The binding site on LolB, a bacterial outer-membrane lipoprotein, posed a mixed chemical problem. Its strands offered small side chains and polar backbone groups next to arginine and lysine, while nearby helices and loops added nonpolar surface. A binder had to cover the greasy parts while accommodating the charges and hydrogen-bonding groups among them.

Target sequence: MSQNLRAAWALAAGLLLAGCSALPTRTPAPVAAATPDAAAQQVEAARVQWLQAHPDWAFQGRVAISNGRNGGSGRIDWKQQHRQYEVQLSAPVTRQSWRLTGDSHSEAGRLEGMEGGPREGENAEQLLLEATGWEIPVNLLPQWVRGQVASDTEAPEHVDYDAQGRPRTLRQMGWDIDFQEWYPPSDGQPALPRRIEARNGGAKVRLLVDHWDIPAQ

Starting minibinder, 63 residues: MNDKNLTKEEKIEFISKFYVKEAFRAFDNGGDSIFFNEAPAYKLSDEELEALFQQVKKAAEKQ

Backbone model:
Amino acid sequence: MSQNLRAAWALAAGLLLAGCSALPTRTPAPVAAATPDAAAQQVEAARVQWLQAHPDWAFQGRVAISNGRNGGSGRIDWKQQHRQYEVQLSAPVTRQSWRLTGDSHSEAGRLEGMEGGPREGENAEQLLLEATGWEIPVNLLPQWVRGQVASDTEAPEHVDYDAQGRPRTLRQMGWDIDFQEWYPPSDGQPALPRRIEARNGGAKVRLLVDHWDIPAQ
Amino acid sequence: MNDKNLTKEEKIEFISKFYVKEAFRAFDNGGDSIFFNEAPAYKLSDEELEALFQQVKKAAEKQ
């Protein structure tokens, strides 16, 4: 079993290397910070109000995670029910899967998919960090991932806005968040982020949301 | 730096940075990748680590 884990890591990495045909690396062009006009501010206020009225939501997408020496990329599935969340991270090629459930208010969590069985703790972020080496801000991401400054915590140190009145970059709780792409409003749903990058020191999380699932009220 | 004189720690760092870089490249290209943790690499024999290091070094030179 331990030999298979070491070989699986080397073999899986070799599989990544075998994919030599590369598409161009896409880096979104920087969007200049703007001072949104009154109409854009009203649209953004309505977006924020809409999000507050829809506390149940889910998304599916891709994530890349690094702390400089540990990391990876794979699929992410997030389900939020008010303060409670369930996050699944998976790498199908290596058959690795982790599930973190928790409550963003109490900060407690339960991590499944570990060798030795499930683990619980009073600090879900610490539990994940100790188990994987990944620093992911799971208690603040629910607001950040939907394009909001996190509430019920310290005010952001810095927020830039785009011309549509939405956050472009923000720094809060030691994290720098960059909202790189957005889905436009559609079917009674406001604009929602598509591509986000979050950094804190050596920790980096890159997220691409493939699909938002927010039930109608 | 001459790679013949790299320490075990330096070889593991090279390997780790390569796989983290490849993970973000796979993300950018729409592919899935593995999650890499360096801890098991410290348990490899010297021969196993050298073989992995040379494999990764060759892969990195092709890019």
């Amino acid at each position: 079993m331990s030999q298979n884990l070491r070989a699986a890591w080397a073999l899986a990495a070799g599989l990544l290397l075998a994919g030599c045909s590369a598409l161009p690396t896409r880096t979104p062009a920087p969007v200049a910070a703007a001072t949104p006009d009154a109409a854009a501010q009203q649209v953004e206020a309505a977006r924020v109000q809409w999000l507050q009225a829809h506390p149940d939501w889910a998304f599916q997408g891709r994530v890349a995670i690094s702390n400089g020496r540990n990391g990876g990329s794979g699929r992410i599935d997030w389900k939020q029910q008010h303060r409670q969340y369930e996050v699944q991270l998976s790498a199908p090629v290596t058959r690795q899967s982790w599930r973190l459930t928790g409550d963003s208010h109490s900060e407690a969590g339960r991590l499944e998919g570990m060798e030795g069985g499930p683990r619980e703790g009073e600090n879900a972020e610490q539990l994940l960090l100790e188990a994987t080496g990944w620093e992911i801000p799971v208690n603040l991401l629910p607001q950040w991932v939907r394009g909001q400054v996190a509430s019920d915590t310290e005010a952001p140190e810095h927020v830039d806005y785009d011309a549509q009145g939405r956050p472009r970059t923000l720094r809060q709780m030691g994290w720098d968040i960059d909202f790189q792409e957005w889905y436009p409003p559609s079917d009674g749903q406001p604009a929602l982020p598509r591509r986000i990058e979050a950094r804190n020191g050596g920790a980096k999380v890159r997220l691409l949301v493939d699909h938002w699932d927010i039930p109608a009220q | 730096m001459n790679d013949k004189n790299l320490t075990k720690e330096e070889k593991i760092e090279f390997i780790s940075k390569f796989y983290v870089k490849e993970a973000f490249r796979a993300f950018d290209n729409g592919g899935d990748s593995i999650f890499f943790n360096e801890a098991p690499a410290y348990k490899l024999s010297d021969e196993e680590l050298e073989a992995l290091f040379q494999q990764v070094k060759k892969a990195a030179e092709k890019q």

All structures and changes in binding described here were computed, and none was checked by experiment. Each round made one substitution in the template, the best design up to that point.

## Round 1: I34L

The binder's loop residue I34 lay against the target's A12 and T94. I34L was predicted to do essentially nothing to binding. Leucine kept both contacts and added a backbone-to-backbone hydrogen bond with the target's S73. The two similarly sized nonpolar side chains seemed interchangeable here, and the starting design remained the template.

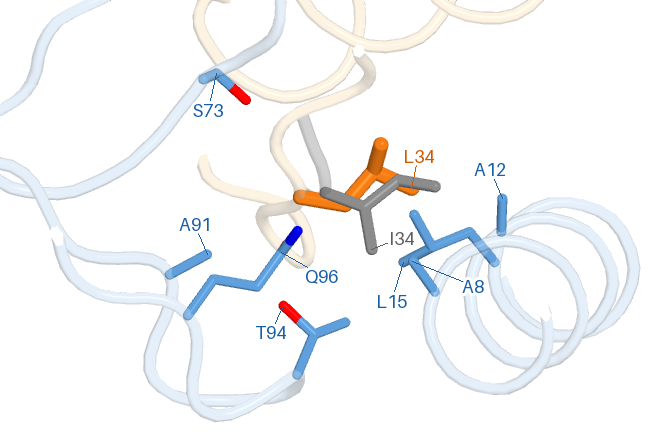
The I34L substitution near target A12, S73 and T94, with the old side chain in gray, the new one in orange and target residues in blue. Throughout, dashed lines are the polar contacts of just the one model drawn; the text follows the consensus of the predictions, so the two can differ.

## Round 2: G31D

G31, in the same binder loop, only grazed the target's R62. In the G31D variant, predicted recognition of the target was about equal to the template's. The aspartate found no lasting partner, which suggested that a nearby arginine did not guarantee a salt bridge. The binder's E13 also lost its packing and salt bridge with target R69, at no evident net cost. G31 was retained.

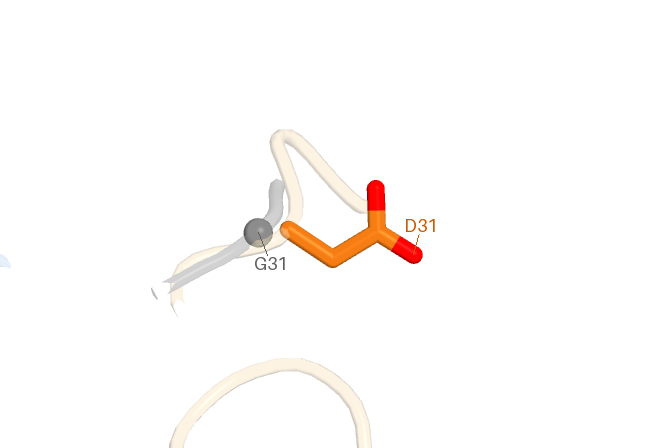
The G31D substitution, with no target residue close enough to be drawn.

## Round 3: P40Y

P40, in the binder's second helix, rested on the target's W9. Introducing P40Y left modelled binding roughly intact. Tyrosine made no persistent target contact, and the binder's E38 stopped packing against target R69. The proline's contact with W9 therefore appeared dispensable, but the aromatic ring offered nothing in its place and was not kept.

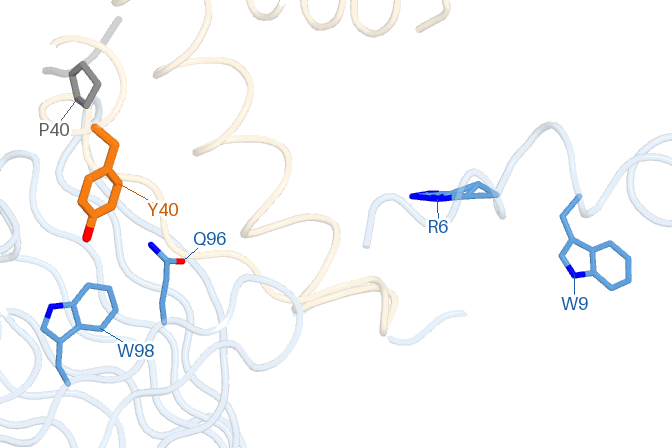
The P40Y substitution, with target R6, W9, Q96 and W98.

## Round 4: D32S

The binder's loop residue D32 had no stable contact with the target. D32S made predicted binding much stronger. Serine itself only brushed the target's S73, G74, P92 and V93, but two hydrogen bonds appeared elsewhere: from binder S16 to the backbone of target R69, and from the backbone of binder S33 to target S73.

A carboxylate is costly to strip of water when no partner compensates for it. The smaller, neutral serine probably let the loop settle against this uncharged patch. The variant became the template.

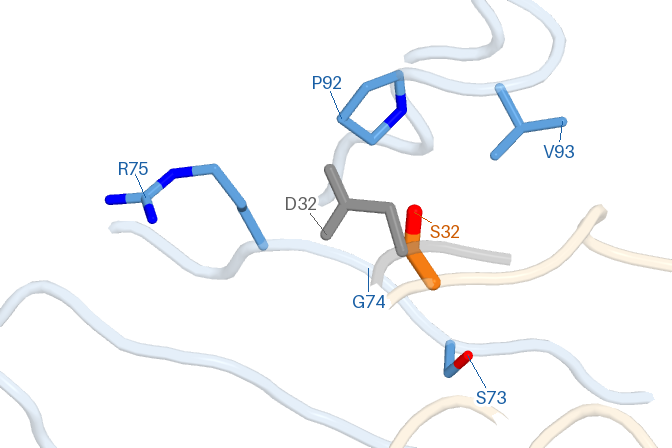
The D32S substitution, with target S73, G74, P92 and V93.

## Round 5: F24E

F24, in the binder's first helix, packed against the target's A64, I65, S66, K204 and R206. The prediction for F24E was little change in binding. Glutamate formed salt bridges with K204 and R206, while the binder shifted its position and its D28 lost a salt bridge to target R195. The new charge pairs may have roughly repaid the lost contacts. The template kept F24.

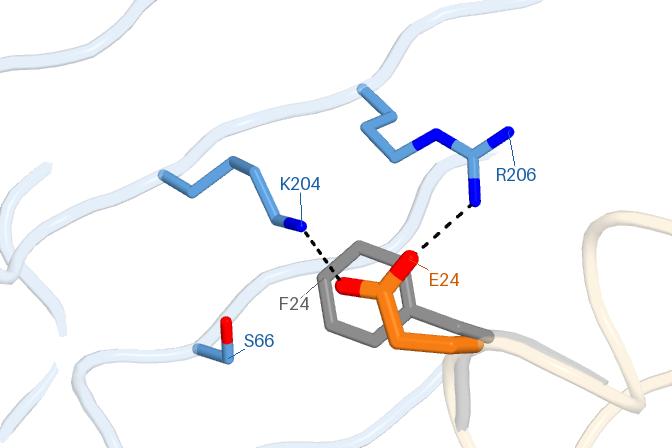
The F24E substitution, with target S66, K204 and R206 and the old binder laid onto the new pose.

## Round 6: F36M

The binder's loop residue F36 shared a backbone-to-backbone hydrogen bond with target G71. In the F36M variant, computed recognition was poorer than in the template. Methionine preserved that bond and touched target W9, and the binder's F18, Y19 and D28 gained contacts with target L17, A13 and T25, respectively. However, binder S16 lost its hydrogen bond to the backbone of target R69. The rigid ring may have supported the loop better than a flexible chain could, so the added contacts brought no advantage. F36 stayed.

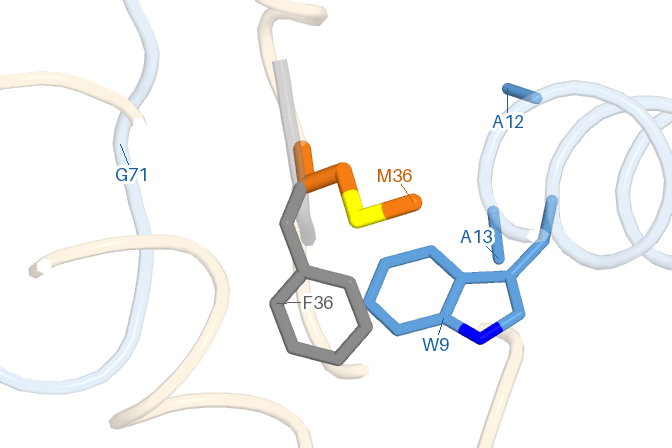
The F36M substitution, with target W9, A12, A13 and G71 and the old binder laid onto the new pose.

## Round 7: P40D

In the current template, the binder's P40 no longer held a consistent contact with the target. Introducing P40D raised predicted binding. Aspartate hydrogen-bonded to the target's S2 and packed against S2 and L5, while binder S32 came to rest on target P92. A short polar side chain apparently suited this spot by the target's N-terminus, supplying a hydrogen bond that proline could not make and tyrosine had not made. The new template carried both D32S and P40D.

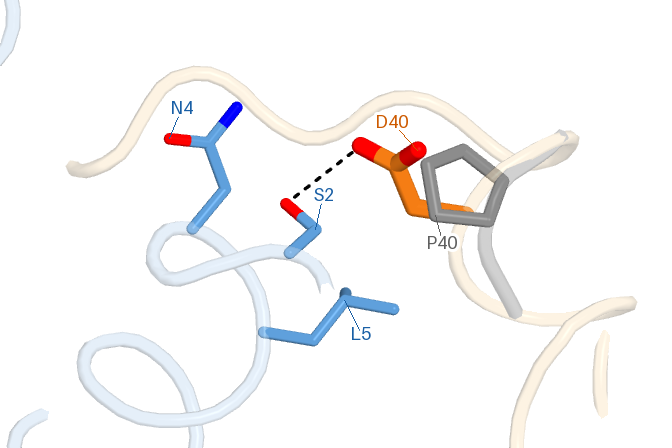
The P40D substitution, with target S2, N4 and L5 and the old binder laid onto the new pose.

## Round 8: D28E

D28, in the binder's first helix, formed salt bridges with the target's R195 and R206. D28E made modelled binding no different to speak of. Glutamate kept both bridges, probably because the long, flexible arginines could adjust to one extra methylene group. The template was unchanged.

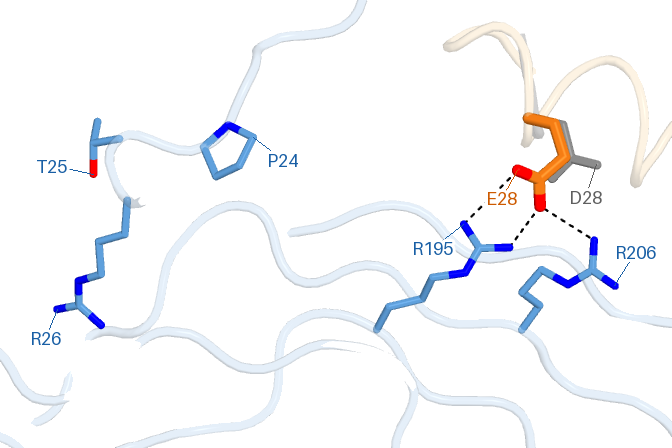
The D28E substitution, with target R26, R195 and R206.

## Round 9: S32R

The binder's S32 now sat against target P92. S32R was predicted to reduce binding sharply. Arginine packed on target V93 instead, and the binder moved. Its A23 and S33 lost their backbone hydrogen bonds with target S73. New contacts from binder I34, F35 and N37 to target S73, S90 and A131, respectively, did not compensate.

Serine had now outperformed both an acidic and a basic residue, suggesting that this position needed something small and uncharged. S32 was retained.

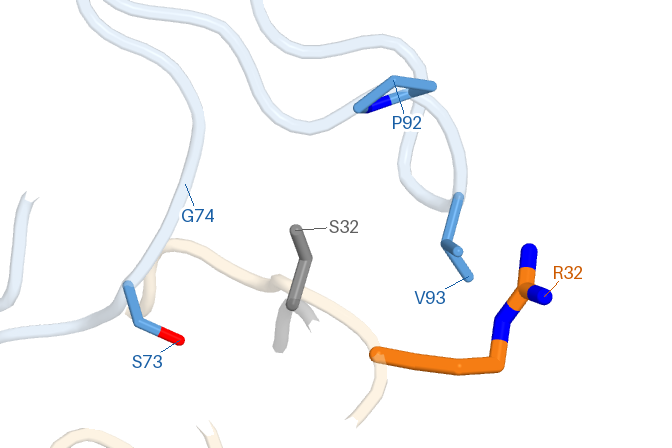
The S32R substitution, with target S73, G74, P92 and V93.

## Round 10: F24Y

The binder's F24 still covered the target patch formed by A64, I65, S66, K204 and R206. In the F24Y variant, predicted recognition fell below the template's. Tyrosine hydrogen-bonded to the side chain of S66 and the backbones of S66 and K204, but lost contact with I65. Elsewhere, binder S16 stopped packing on target R69, although other contacts appeared, including a salt bridge from binder E48 to target R6.

Since glutamate had been tolerated, polarity alone could not explain the decline. Fitting the extra hydroxyl may have moved the ring from its best seat. The substitution was dropped.

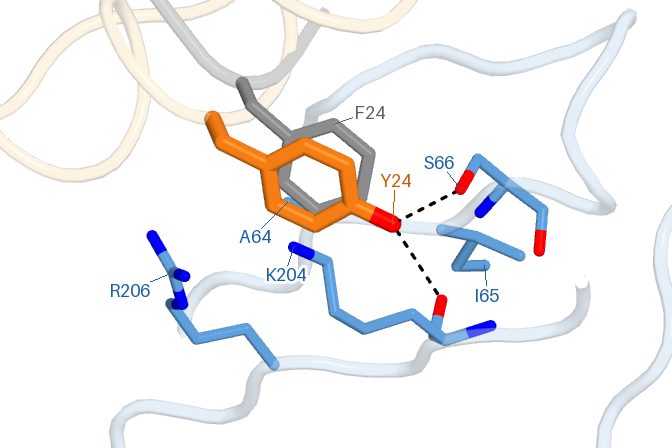
The F24Y substitution, with target A64, I65, S66, K204 and R206.

## Round 11: V56M

V56, in the binder's third helix, made no sustained contact with the target. Introducing V56M left computed binding about where it was. The longer methionine also failed to engage the target, so this position probably contributed little to the interface. Valine stayed in the template.

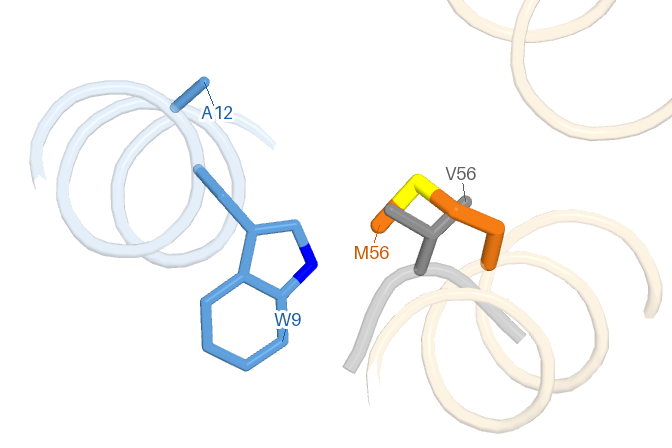
The V56M substitution, with target W9 and A12.

## Round 12: Y19G

Y19, in the binder's first helix, packed against the target's A8 and hydrogen-bonded to its backbone. Y19G made predicted binding much weaker. Glycine lost both interactions and the binder shifted. Its A23 and S33 each lost a hydrogen bond to target S73, and its S16 lost packing on target R69, while F35 picked up a contact with target L89.

Tyrosine probably braced the binder against the target's helix. Glycine also tends to destabilize helices, and this variant could not separate the two effects. Y19 was kept.

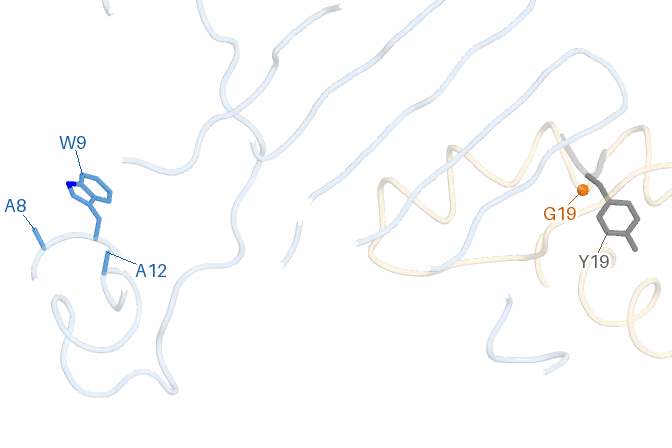
The Y19G substitution, with target A8, W9 and A12.

## Round 13: L52Q

L52, in the binder's third helix, leaned on the target's W9. The prediction for L52Q was no appreciable effect on binding. Glutamine still packed against W9, although binder S16 lost its packing on target R69. This contact with the tryptophan did not seem to require a strictly nonpolar side chain. The template stayed as it was.

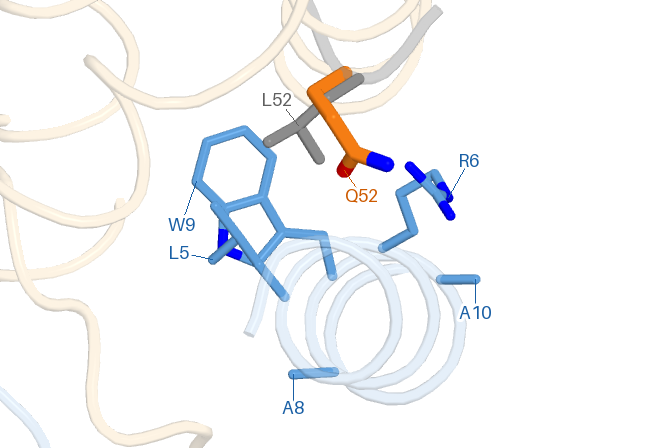
The L52Q substitution, with target L5, R6, A8 and W9.

## Round 14: L52R

The binder's L52, still resting on target W9, was next replaced by arginine. In the L52R variant, modelled recognition was on a par with the template's. Arginine had no regular target contact, and binder S16 again lost its packing on target R69. Together with the glutamine result, this implied that neither contact mattered much by itself. L52 remained.

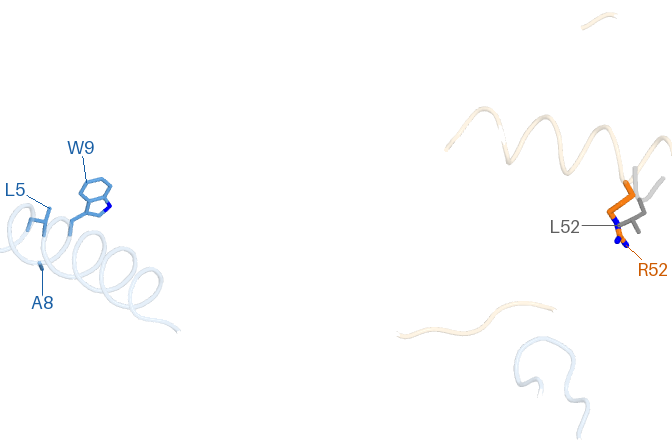
The L52R substitution, with target L5, A8 and W9.

## Round 15: E13W

E13, in the binder's first helix, formed a salt bridge with target R69. Introducing E13W lowered predicted binding greatly. Tryptophan packed against R69 but could not pair with its charge. The binder's V20 lost contact with R69 and its S32 with target P92, while F35 and N37 gained hydrogen bonds to target Q96 and A131, respectively.

The salt bridge had also disappeared in round 2 without evident harm, so its loss was probably only part of the explanation. The bulky ring may have disturbed the fit around R69. E13 was retained.

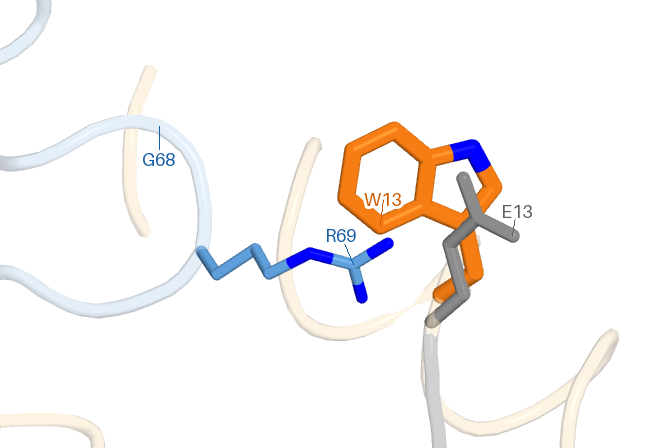
The E13W substitution, with target G68 and R69.

## The final design and its site

The best design was the template from round 7, carrying D32S and P40D. Its interface was modelled with confidence, and its predicted binding was far better than that of the starting design.

Final sequence: MNDKNLTKEEKIEFISKFYVKEAFRAFDNGGSSIFFNEADAYKLSDEELEALFQQVKKAAEKQ

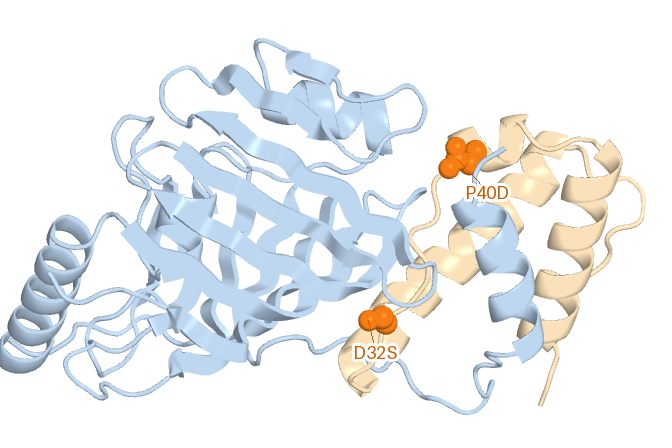
The final complex, with the target in pale blue, the binder in pale orange and the side chains that differ from the start as orange spheres.

The predictions favored a binder whose loop lay close along the target's strand, with S33 and F36 hydrogen-bonding to target S73 and G71. That arrangement did best with a small, neutral residue at binder position 32 and phenylalanine at 36. They also favored the binder's Y19 against target A8 and an aspartate at 40 beside target S2.

In the model, the binder's F24, F27 and F35 supplied broad aromatic packing on the target's strands, though F27 and F35 were never varied. Acidic side chains met the arginines: binder E13 and E38 paired with target R69, and either aspartate or glutamate at 28 paired with target R195 and R206. Binder position 24 also accepted glutamate, and positions 31, 34, 52 and 56 tolerated the substitutions tried.

The predictions argued against a charged residue at binder position 32, glycine at 19, tryptophan at 13, tyrosine at 24 and methionine at 36. Added contacts alone were a poor guide, and the more useful sign was whether the binder kept its position and its hydrogen bonds to the target's S73 and R69.